# Mutating a nanobody against a Microbacterium NAD-binding protein

The target was an NAD-binding protein from Microbacterium, possibly a single domain of it: MEGLGPVLDALAAPGGVEVIGTDPADAQTVKLLSNLLWFGQVIAVTEALLLGRAMGLEPATLRALLATRAGSSVVLERDYEAVLRGDYMASFSLDRVIEQLATASALATELHVPFELSTLVEKTHRAAREAFGPIAGELLAARLLEERDGRALRA

The starting binder was this nanobody: QVQLQESGGGLVQAGGSLRLSCAASGTISRIFGTGWYRQAPGKEREFVATIFKSGSIYYADSVKGRFTISRDNAKNTVYLQMNSLKPEDTAVYYCAVLPSYAVEFTYWGQGTQVTVSS

Predicted starting complex, target first:
């Protein structure tokens, strides 16, 4: 059993917060899917900010404006400020990121779930691992995209 | 298409030095990074070093302080200076160019053998 044990996630219900359960398998599944979203949102936010920068918008200003809009996420609102400081975080190795993405991809294949976007997300994080090696840096896919574009998002 | 020509491998005693070269030719306009990787018998290929078009450089922990990656843009050549070589550095060394899009293939050289005798 993974060392993260049961992490109780709550789904909002009308009138309150609902705890789905304490089964370690359910908690591990929700964690996997939460990370899948996080890994994909890193790439999506990076692309949006790089496009905005190429159109003449200042990245920190654009992030702040988008953070109040319908397309916002915890990545865009909270975590992405690290990239704007040149900090690609270090709590997660790239091999760990890839392992989780590969697990999600294998499940999608087995269960016949459409997974085209997430397959590209996995390829992008694998490319970061190839470019930087097996180091800690869960935001290094953003660093990879900056290098590919030739423009940095950091100040 | 990109073509990569590695050179500079060989046999060297422990403590010695070698310089590997990776000359790129062909359609090279989309290269944003070049890296060195190595594979010892029975082991998976491992990352050694990468140099990006921006000038950013990354090293594997096992080679920091001993190996230096560099680039000569006029010759389209990336070098790996390997100093203080150890028997554990024995491997086939590959250079690879990193494509600018996730769906493109990494282009690999054919490899050059480095053998470090004790």
């Amino acid at each position: 059993m993974e060392g993260l044990g049961p992490v109780l996630d709550a789904l909002a219900a009308p009138g309150g917060v609902e705890v789905i359960g304490t089964d370690p398998a359910d908690a591990q599944t929700v964690k996997l899917l939460s990370n899948l979203l996080w890994f994909g949102q890193v790439i999506a936010v990076t692309e949006a900010l790089l496009l905005g920068r190429a159109m003449g918008l200042e990245p920190a200003t654009l992030r702040a404006l988008l953070a109040t809009r319908a397309g916002s996420s915890v990545v865009l609102e909270r975590d992405y400020e690290a990239v704007l400081r040149g900090d690609y975080m270090a709590s997660f190795s790239l091999d760990r990121v890839i392992e989780q993405l590969a697990t999600a991809s294998a499940l999608a294949t087995e269960l016949h779930v459409p997974f085209e976007l997430s397959t590209l997300v996995e390829k992008t994080h694998r490319a970061a691992r190839e470019a930087f090696g097996p180091i800690a840096g869960e935001l290094l896919a953003a660093r990879l995209l900056e290098e590919r574009d030739g423009r940095a998002l950091r100040a | 298409q990109v073509q990569l020509q590695e050179s500079g491998g060989g046999l060297v005693q422990a403590g010695g030095s070698l310089r590997l070269s990776c000359a790129a030719s062909g359609t090279i306009s989309r290269i944003f990074g070049t890296g060195w990787y190595r594979q010892a018998p029975g082991k998976e290929r491992e990352f050694v070093a990468t140099i990006f078009k921006s000038g950013s450089i990354y090293y594997a922990d096992s080679v920091k302080g001993r190996f230096t990656i560099s680039r000569d843009n006029a010759k389209n050549t990336v070098y790996l200076q390997m100093n203080s070589l150890k028997p554990e550095d024995t491997a086939v060394y590959y250079c690879a160019v990193l494509p600018s899009y996730a769906v493109e293939f990494t282009y690999w050289g054919q490899g050059t053998q480095v053998t470090v005798s004790s």

The site was mostly helical, running along the target's Leu120 to Phe132, through a loop from Gly133 to Ile135, and on to Leu140 to Arg148. Both chains are numbered sequentially, without an antibody numbering scheme. Every structure and outcome here was computed, not measured.

At the start, the nanobody's Phe32, in CDR1, lay against the target's Leu144, Glu147 and Arg148. CDR2 and neighbouring framework residues covered target residues Glu130 to Gly133 and hydrogen-bonded to Arg143 and Glu147. CDR3 reached the target's Ala131 and Arg148. Each candidate was built on the running best and compared with it.

## Candidate 1: S100L, Y101A and A102P

With S100L, Y101A and A102P in CDR3, the design scored below the starting nanobody. The backbone of Ser100 had hydrogen-bonded to the target's Arg148, while Tyr101 and Ala102 only grazed the target. The candidate had no reliable predicted placement. Proline may have constrained the loop, but the three effects could not be separated.

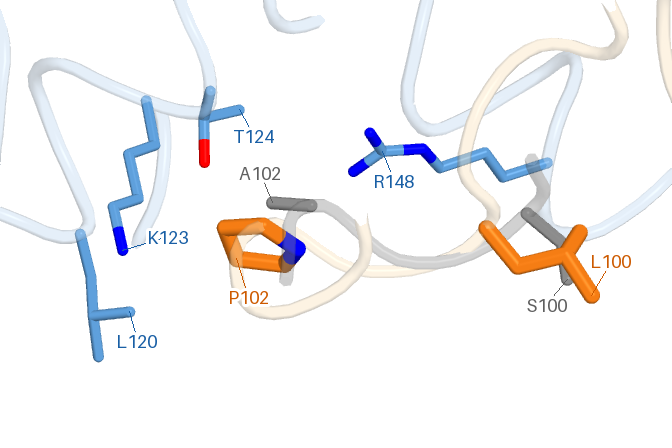
A102P and S100L near the target's Leu120, Lys123, Thr124 and Arg148, with old side chains gray, new ones orange and target residues blue. Here and below, any dashes link polar atoms that lie close in one sampled model; a bond that most other predictions lack is treated as absent in the text.

## Candidate 2: F32W and F52W

F32W and F52W made the modelled interaction much weaker. Phe32 had rested on the target's Leu144, Glu147 and Arg148, and Phe52, in CDR2, on Ala131, Phe132 and Glu147. With two tryptophans, no convincing complex emerged, perhaps because one or both larger rings did not fit.

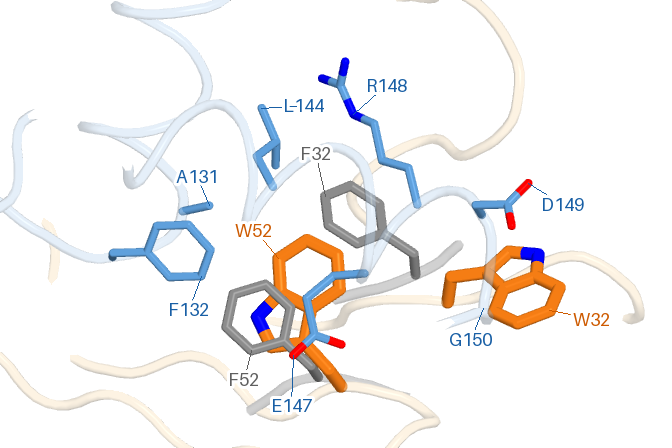
F52W and F32W beside the target's Ala131, Phe132, Leu144, Glu147 and Arg148.

## Candidate 3: F32L, F52S and Y58F

The combination of F32L, F52S and Y58F came out far behind in the prediction. It removed the same two rings and took the hydroxyl from Tyr58, a CDR2 residue lying on the target's Phe132. The binder's position became uncertain, plausibly through loss of aromatic packing.

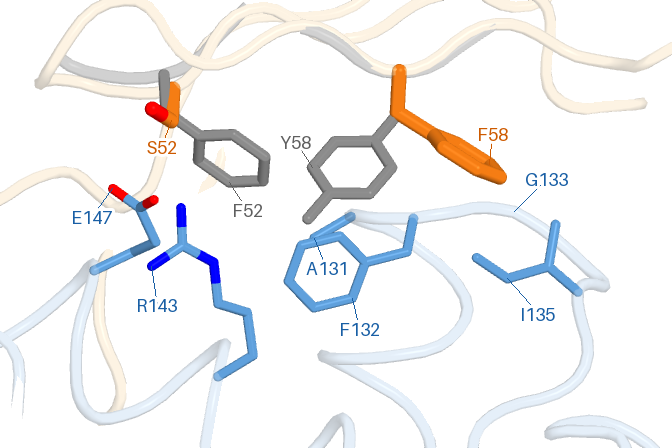
Y58F and F52S, with the variant laid onto the earlier pose, near the target's Ala131, Phe132, Arg143 and Glu147.

## Candidate 4: Y58R

Y58R alone scored far below the running best. Tyrosine had offered a ring to the target's Phe132, whereas arginine could not be placed with confidence. A flexible, positive side chain probably suited neither that hydrophobic partner nor the target's nearby Arg143.

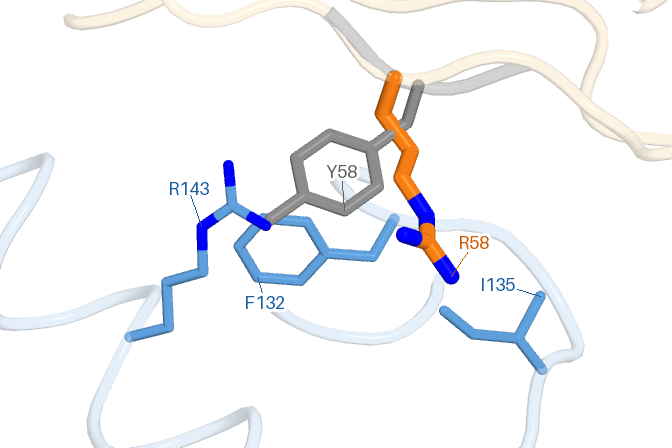
Y58R next to the target's Phe132, Ile135 and Arg143.

## Candidate 5: Y58W and A102S

Y58W with A102S came out far ahead in the prediction and became the running best. Where tyrosine had covered only the target's Phe132, Trp58 also reached Ile135, Leu140 and Arg143. Ser102 made no lasting contact, although alanine had brushed the target. The broad indole ring, spread over a largely hydrophobic patch, was the likelier cause, but it was not tested alone.

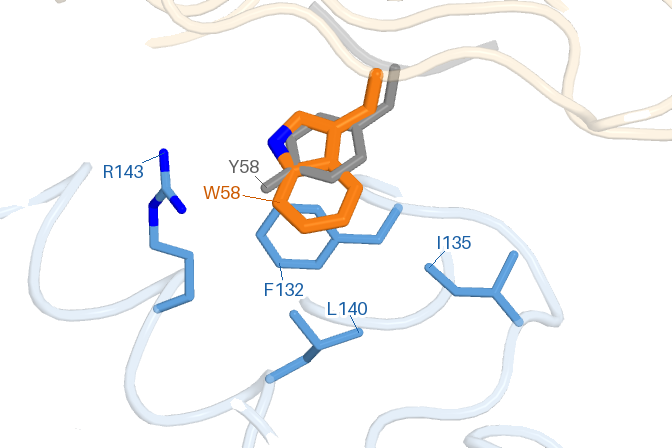
Y58W against the target's Phe132, Ile135, Leu140 and Arg143.

## Candidate 6: S102P and F105I

After S102P and F105I in CDR3, the modelled interaction got much weaker. Pro102 skimmed the target's Lys123, Thr124 and Arg148, where serine had no regular partner, and neither residue at binder position 105 held a steady contact. The contacts did not explain the loss; an altered loop shape was one possibility.

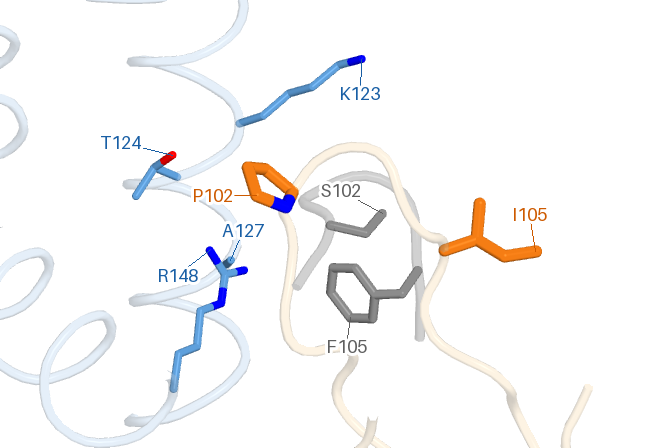
S102P and F105I with the target's Lys123, Thr124, Ala127 and Arg148.

## Candidate 7: L98H

The single CDR3 mutation L98H fell far behind in the prediction. Leucine had sat on the target's Ala131, but histidine lay against Glu130 instead, and the binder's Trp58 lost touch with the target's Arg143. A polar ring seemed a poor substitute for an aliphatic chain on this nonpolar spot.

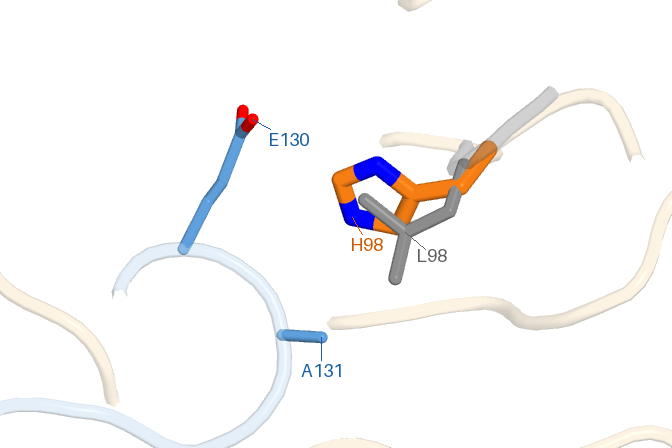
L98H beside the target's Glu130 and Ala131.

## Candidate 8: F32L, W58Y and L98M

F32L, W58Y and L98M together scored far below the running best, with no dependable model of the complex. The mutations shrank the side chains covering the target's Leu144 and Phe132 and replaced the leucine on Ala131. Reduced packing was a reasonable explanation, though no single mutation could be blamed.

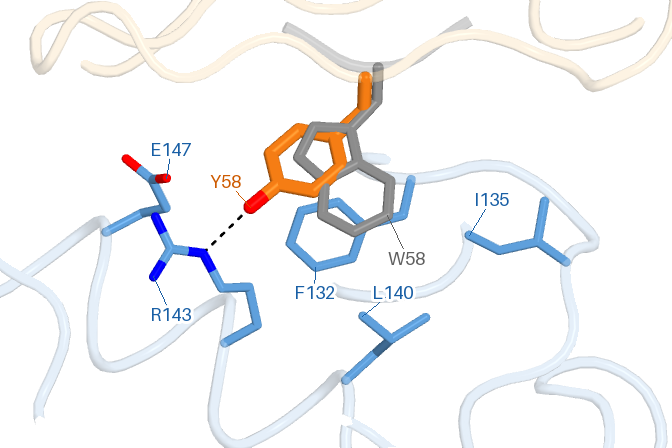
W58Y near the target's Phe132, Ile135, Leu140, Arg143 and Glu147.

## Candidate 9: S100A and S102E

S100A and S102E left the modelled interaction weaker. Ala100 formed a backbone hydrogen bond to the target's Arg148, which serine had only brushed in the running best. Glu102, replacing a serine with no steady partner, met the target's Lys123, hydrogen-bonded to Thr124 and made a salt bridge with Arg148. These added contacts did not account for the result, although stripping water from charged groups can cost more than pairing them returns.

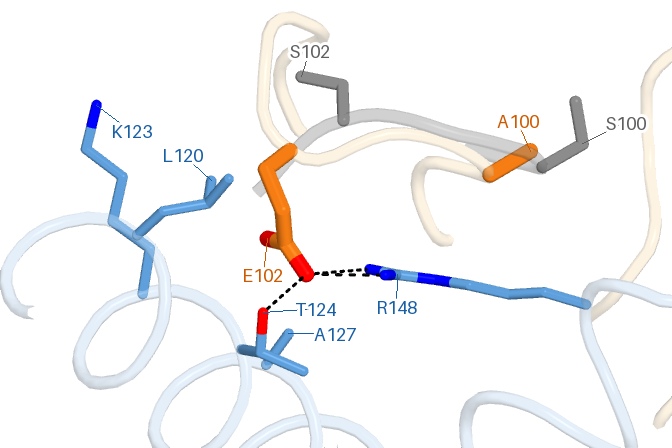
S102E and S100A among the target's Leu120, Lys123, Thr124, Ala127 and Arg148.

## Candidate 10: F52Y

With F52Y, the design came out far behind in the prediction. Phe52 had nestled against the target's Ala131, Phe132 and Glu147, and adding just a hydroxyl left the complex without a trustworthy arrangement. This suggested a snug space with little room for an extra polar group.

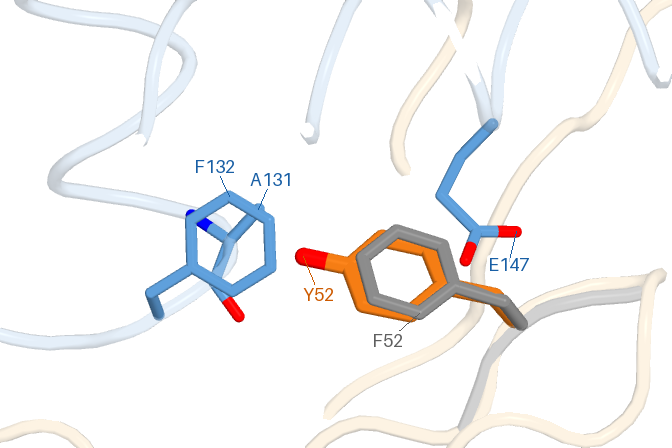
F52Y, with the variant laid onto the earlier pose, by the target's Ala131, Phe132 and Glu147.

## Candidate 11: W58S, L98N and S100D

W58S, L98N and S100D scored far below the running best. Small polar residues replaced the tryptophan on the target's Phe132 patch and the leucine on Ala131, while an acid replaced the serine near Arg148. No clear binding mode remained, probably because so much hydrophobic surface had gone.

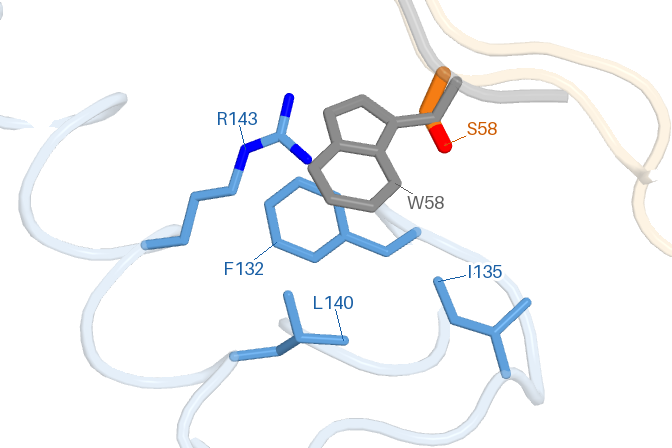
W58S with the target's Phe132, Ile135, Leu140 and Arg143.

## Candidate 12: F32L and W58Y

Pairing F32L with W58Y made the modelled interaction much weaker. Leu32 kept the target's Glu147 and Arg148 but no longer reached Leu144. Tyr58 stayed on the target's Phe132 and hydrogen-bonded to Arg143, yet gave up Ile135 and Leu140. Despite small gains in CDR3, the lost hydrophobic contacts apparently mattered more than the new hydrogen bonds.

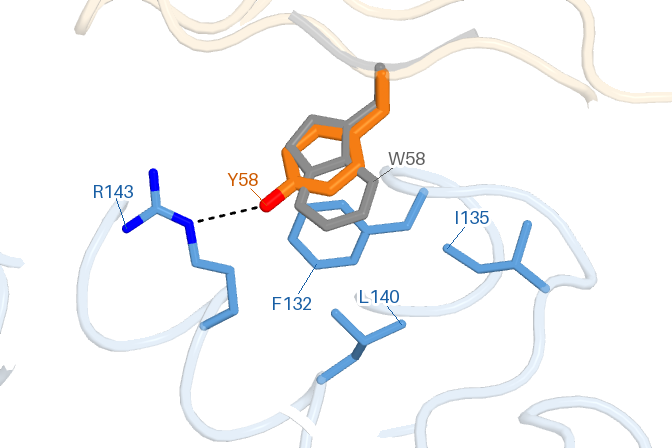
W58Y facing the target's Phe132, Ile135, Leu140 and Arg143.

## Candidate 13: G33V

G33V, in CDR1, scored above the running best and replaced it. Glycine had made no steady contact, and valine only just touched the target's Ala131. Around it, the binder's Phe47 traded the target's Ala131 for Pro134, Thr50 settled onto Ala131, and Phe52 reached Leu144. The binder's Ser56 lost its hydrogen bond to Arg143, and Trp58 left Leu140. Valine may have helped indirectly, by stiffening the backbone or supporting its neighbours.

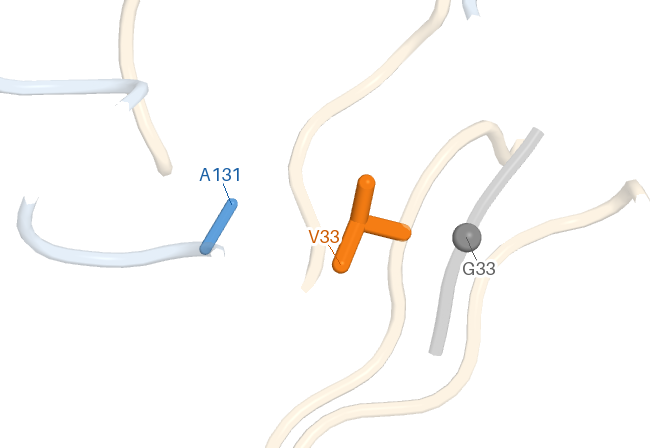
G33V beside the target's Ala131.

## Candidate 14: L98M, S100I and V103Y

With L98M, S100I and V103Y, the modelled interaction got stronger, and all three were carried forward. Met98 rested on the target's Ala127 and Ile100 on Arg148, where their predecessors by then made only glancing contact. Tyr103 extended valine's coverage of the target's Leu120 and Lys123 to Thr124 and Ala127.

The binder's Tyr37 and Ser56 gained hydrogen bonds to the target's Glu130 and Arg143, respectively, while its Glu104 lost a salt bridge with Lys123. Fuller packing along the helices probably outweighed that loss, though the credit belonged to the set.

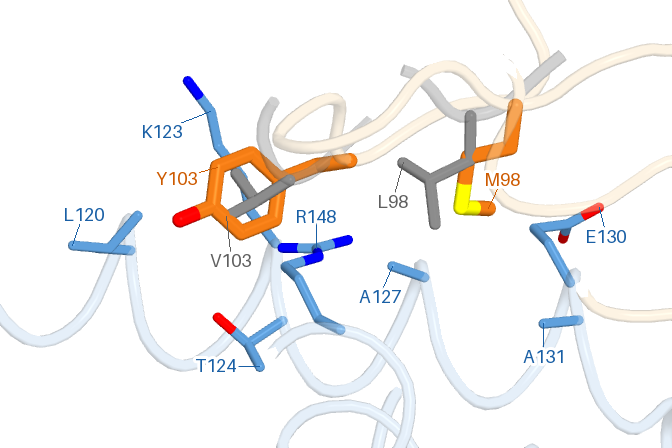
V103Y and L98M near the target's Leu120, Lys123, Thr124, Ala127, Glu130 and Ala131.

## Candidate 15: F32Y and T50R

F32Y and T50R came out far behind in the prediction, without a credible docked position. Phe32 had covered the target's Leu144, Glu147 and Arg148, and Thr50, in CDR2, had sat on Ala131 and hydrogen-bonded to its backbone. Arginine may have been too long for that close approach, or the added hydroxyl may have been unwelcome.

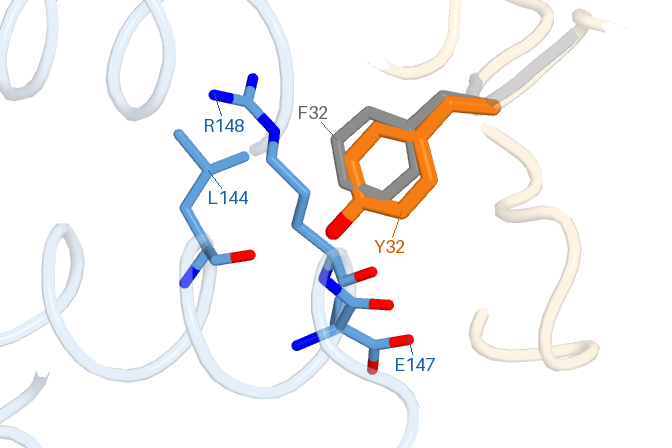
F32Y, with the variant laid onto the earlier pose, near the target's Leu144, Glu147 and Arg148.

## Candidate 16: Y103Q and F105R

The pair Y103Q and F105R scored below the running best. Gln103 only brushed the target's Leu120 and Lys123, losing tyrosine's broad coverage. Phe105 had by now settled on the target's Glu130 and Ala131, but arginine found no steady partner. Although the binder's Met98 moved onto those two residues, it apparently could not make up for the missing rings.

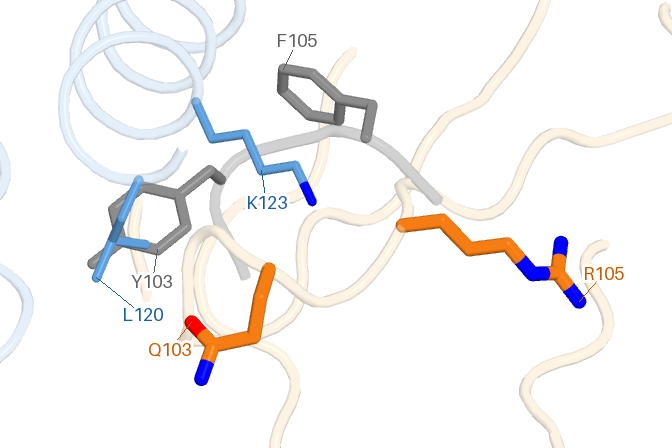
Y103Q and F105R, with the old binder laid onto the new pose, near the target's Leu120 and Lys123.

## Candidate 17: F32E and Y101F

F32E with Y101F weakened the modelled interaction. Glu32 still touched the target's Arg148, but lost Leu144 and brought a negative charge close to Glu147. Phe101 dropped the contact tyrosine had made with the target's Arg148, as did the neighbouring Ile100. Both charge repulsion and looser packing could have contributed.

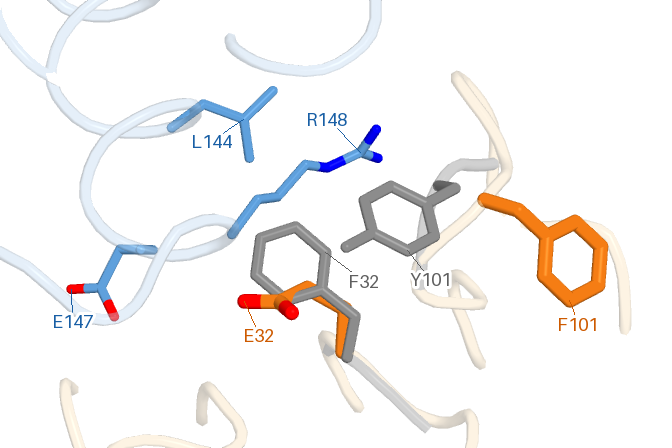
F32E and Y101F with the target's Leu144, Glu147 and Arg148.

## Candidate 18: F105K

F105K came out behind in the prediction. Lysine gave up phenylalanine's contacts with the target's Glu130 and Ala131 and formed no salt bridge. Met98 again moved in, while the binder's Tyr37, Ser56 and Ser102 lost hydrogen bonds to the target's Glu130, Arg143 and Arg148, respectively. The ring had seemingly helped to steady the wider interface.

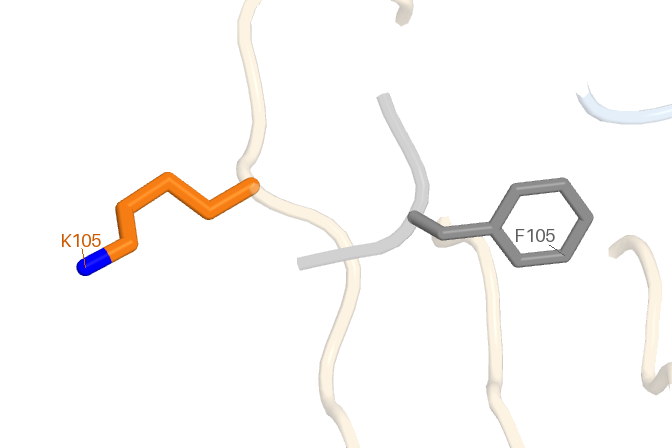
F105K, with the old binder laid onto the new pose and no target residue close enough to be drawn.

## What the predictions favor

The best design overall was candidate 14, carrying G33V, Y58W, L98M, S100I, A102S and V103Y. It scored far above the start, with a confidently predicted interface.

Its sequence was: QVQLQESGGGLVQAGGSLRLSCAASGTISRIFVTGWYRQAPGKEREFVATIFKSGSIWYADSVKGRFTISRDNAKNTVYLQMNSLKPEDTAVYYCAVMPIYSYEFTYWGQGTQVTVSS

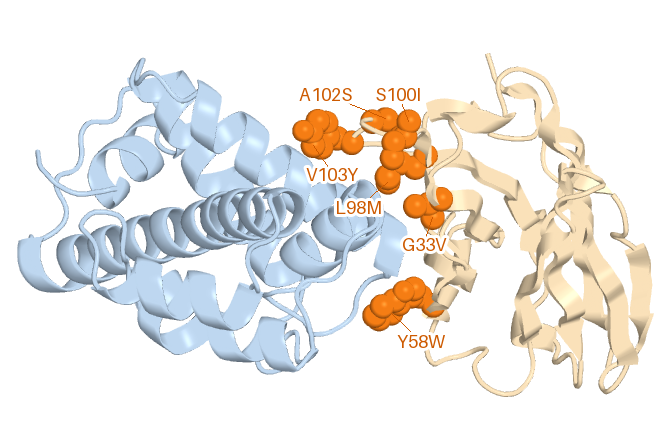
The final complex, with the target pale blue, the binder pale orange and side chains that differ from the start as orange spheres.

The predictions favored an aromatic cluster around the target's Ala131 to Leu144: phenylalanine at binder positions 32, 47 and 52, and tryptophan at 58. Position 52 rejected even tyrosine, and every candidate that replaced Phe32 fell behind, though always alongside other mutations. The binder's Tyr37, Thr50, Ser54 and Ser56 supplied hydrogen bonds to the target's Glu130, Ala131, Glu147 and Arg143, respectively, and valine did better than glycine at 33.

In CDR3, the models preferred an aliphatic chain at 98 and rings at 103 and 105, covering the target's helix from Leu120 to Ala131. The binder's Ile100, Tyr101 and the backbone of Ser102 held the target's Arg148.

Designs fared worse when they shrank the aromatic side chains, put a polar residue at 98 or placed proline at 102. Every candidate that introduced a charged residue also came out behind, even one that formed a salt bridge. Despite the target's many charges here, the predictions favored close-fitting hydrophobic and aromatic side chains, edged with hydrogen bonds from neutral groups.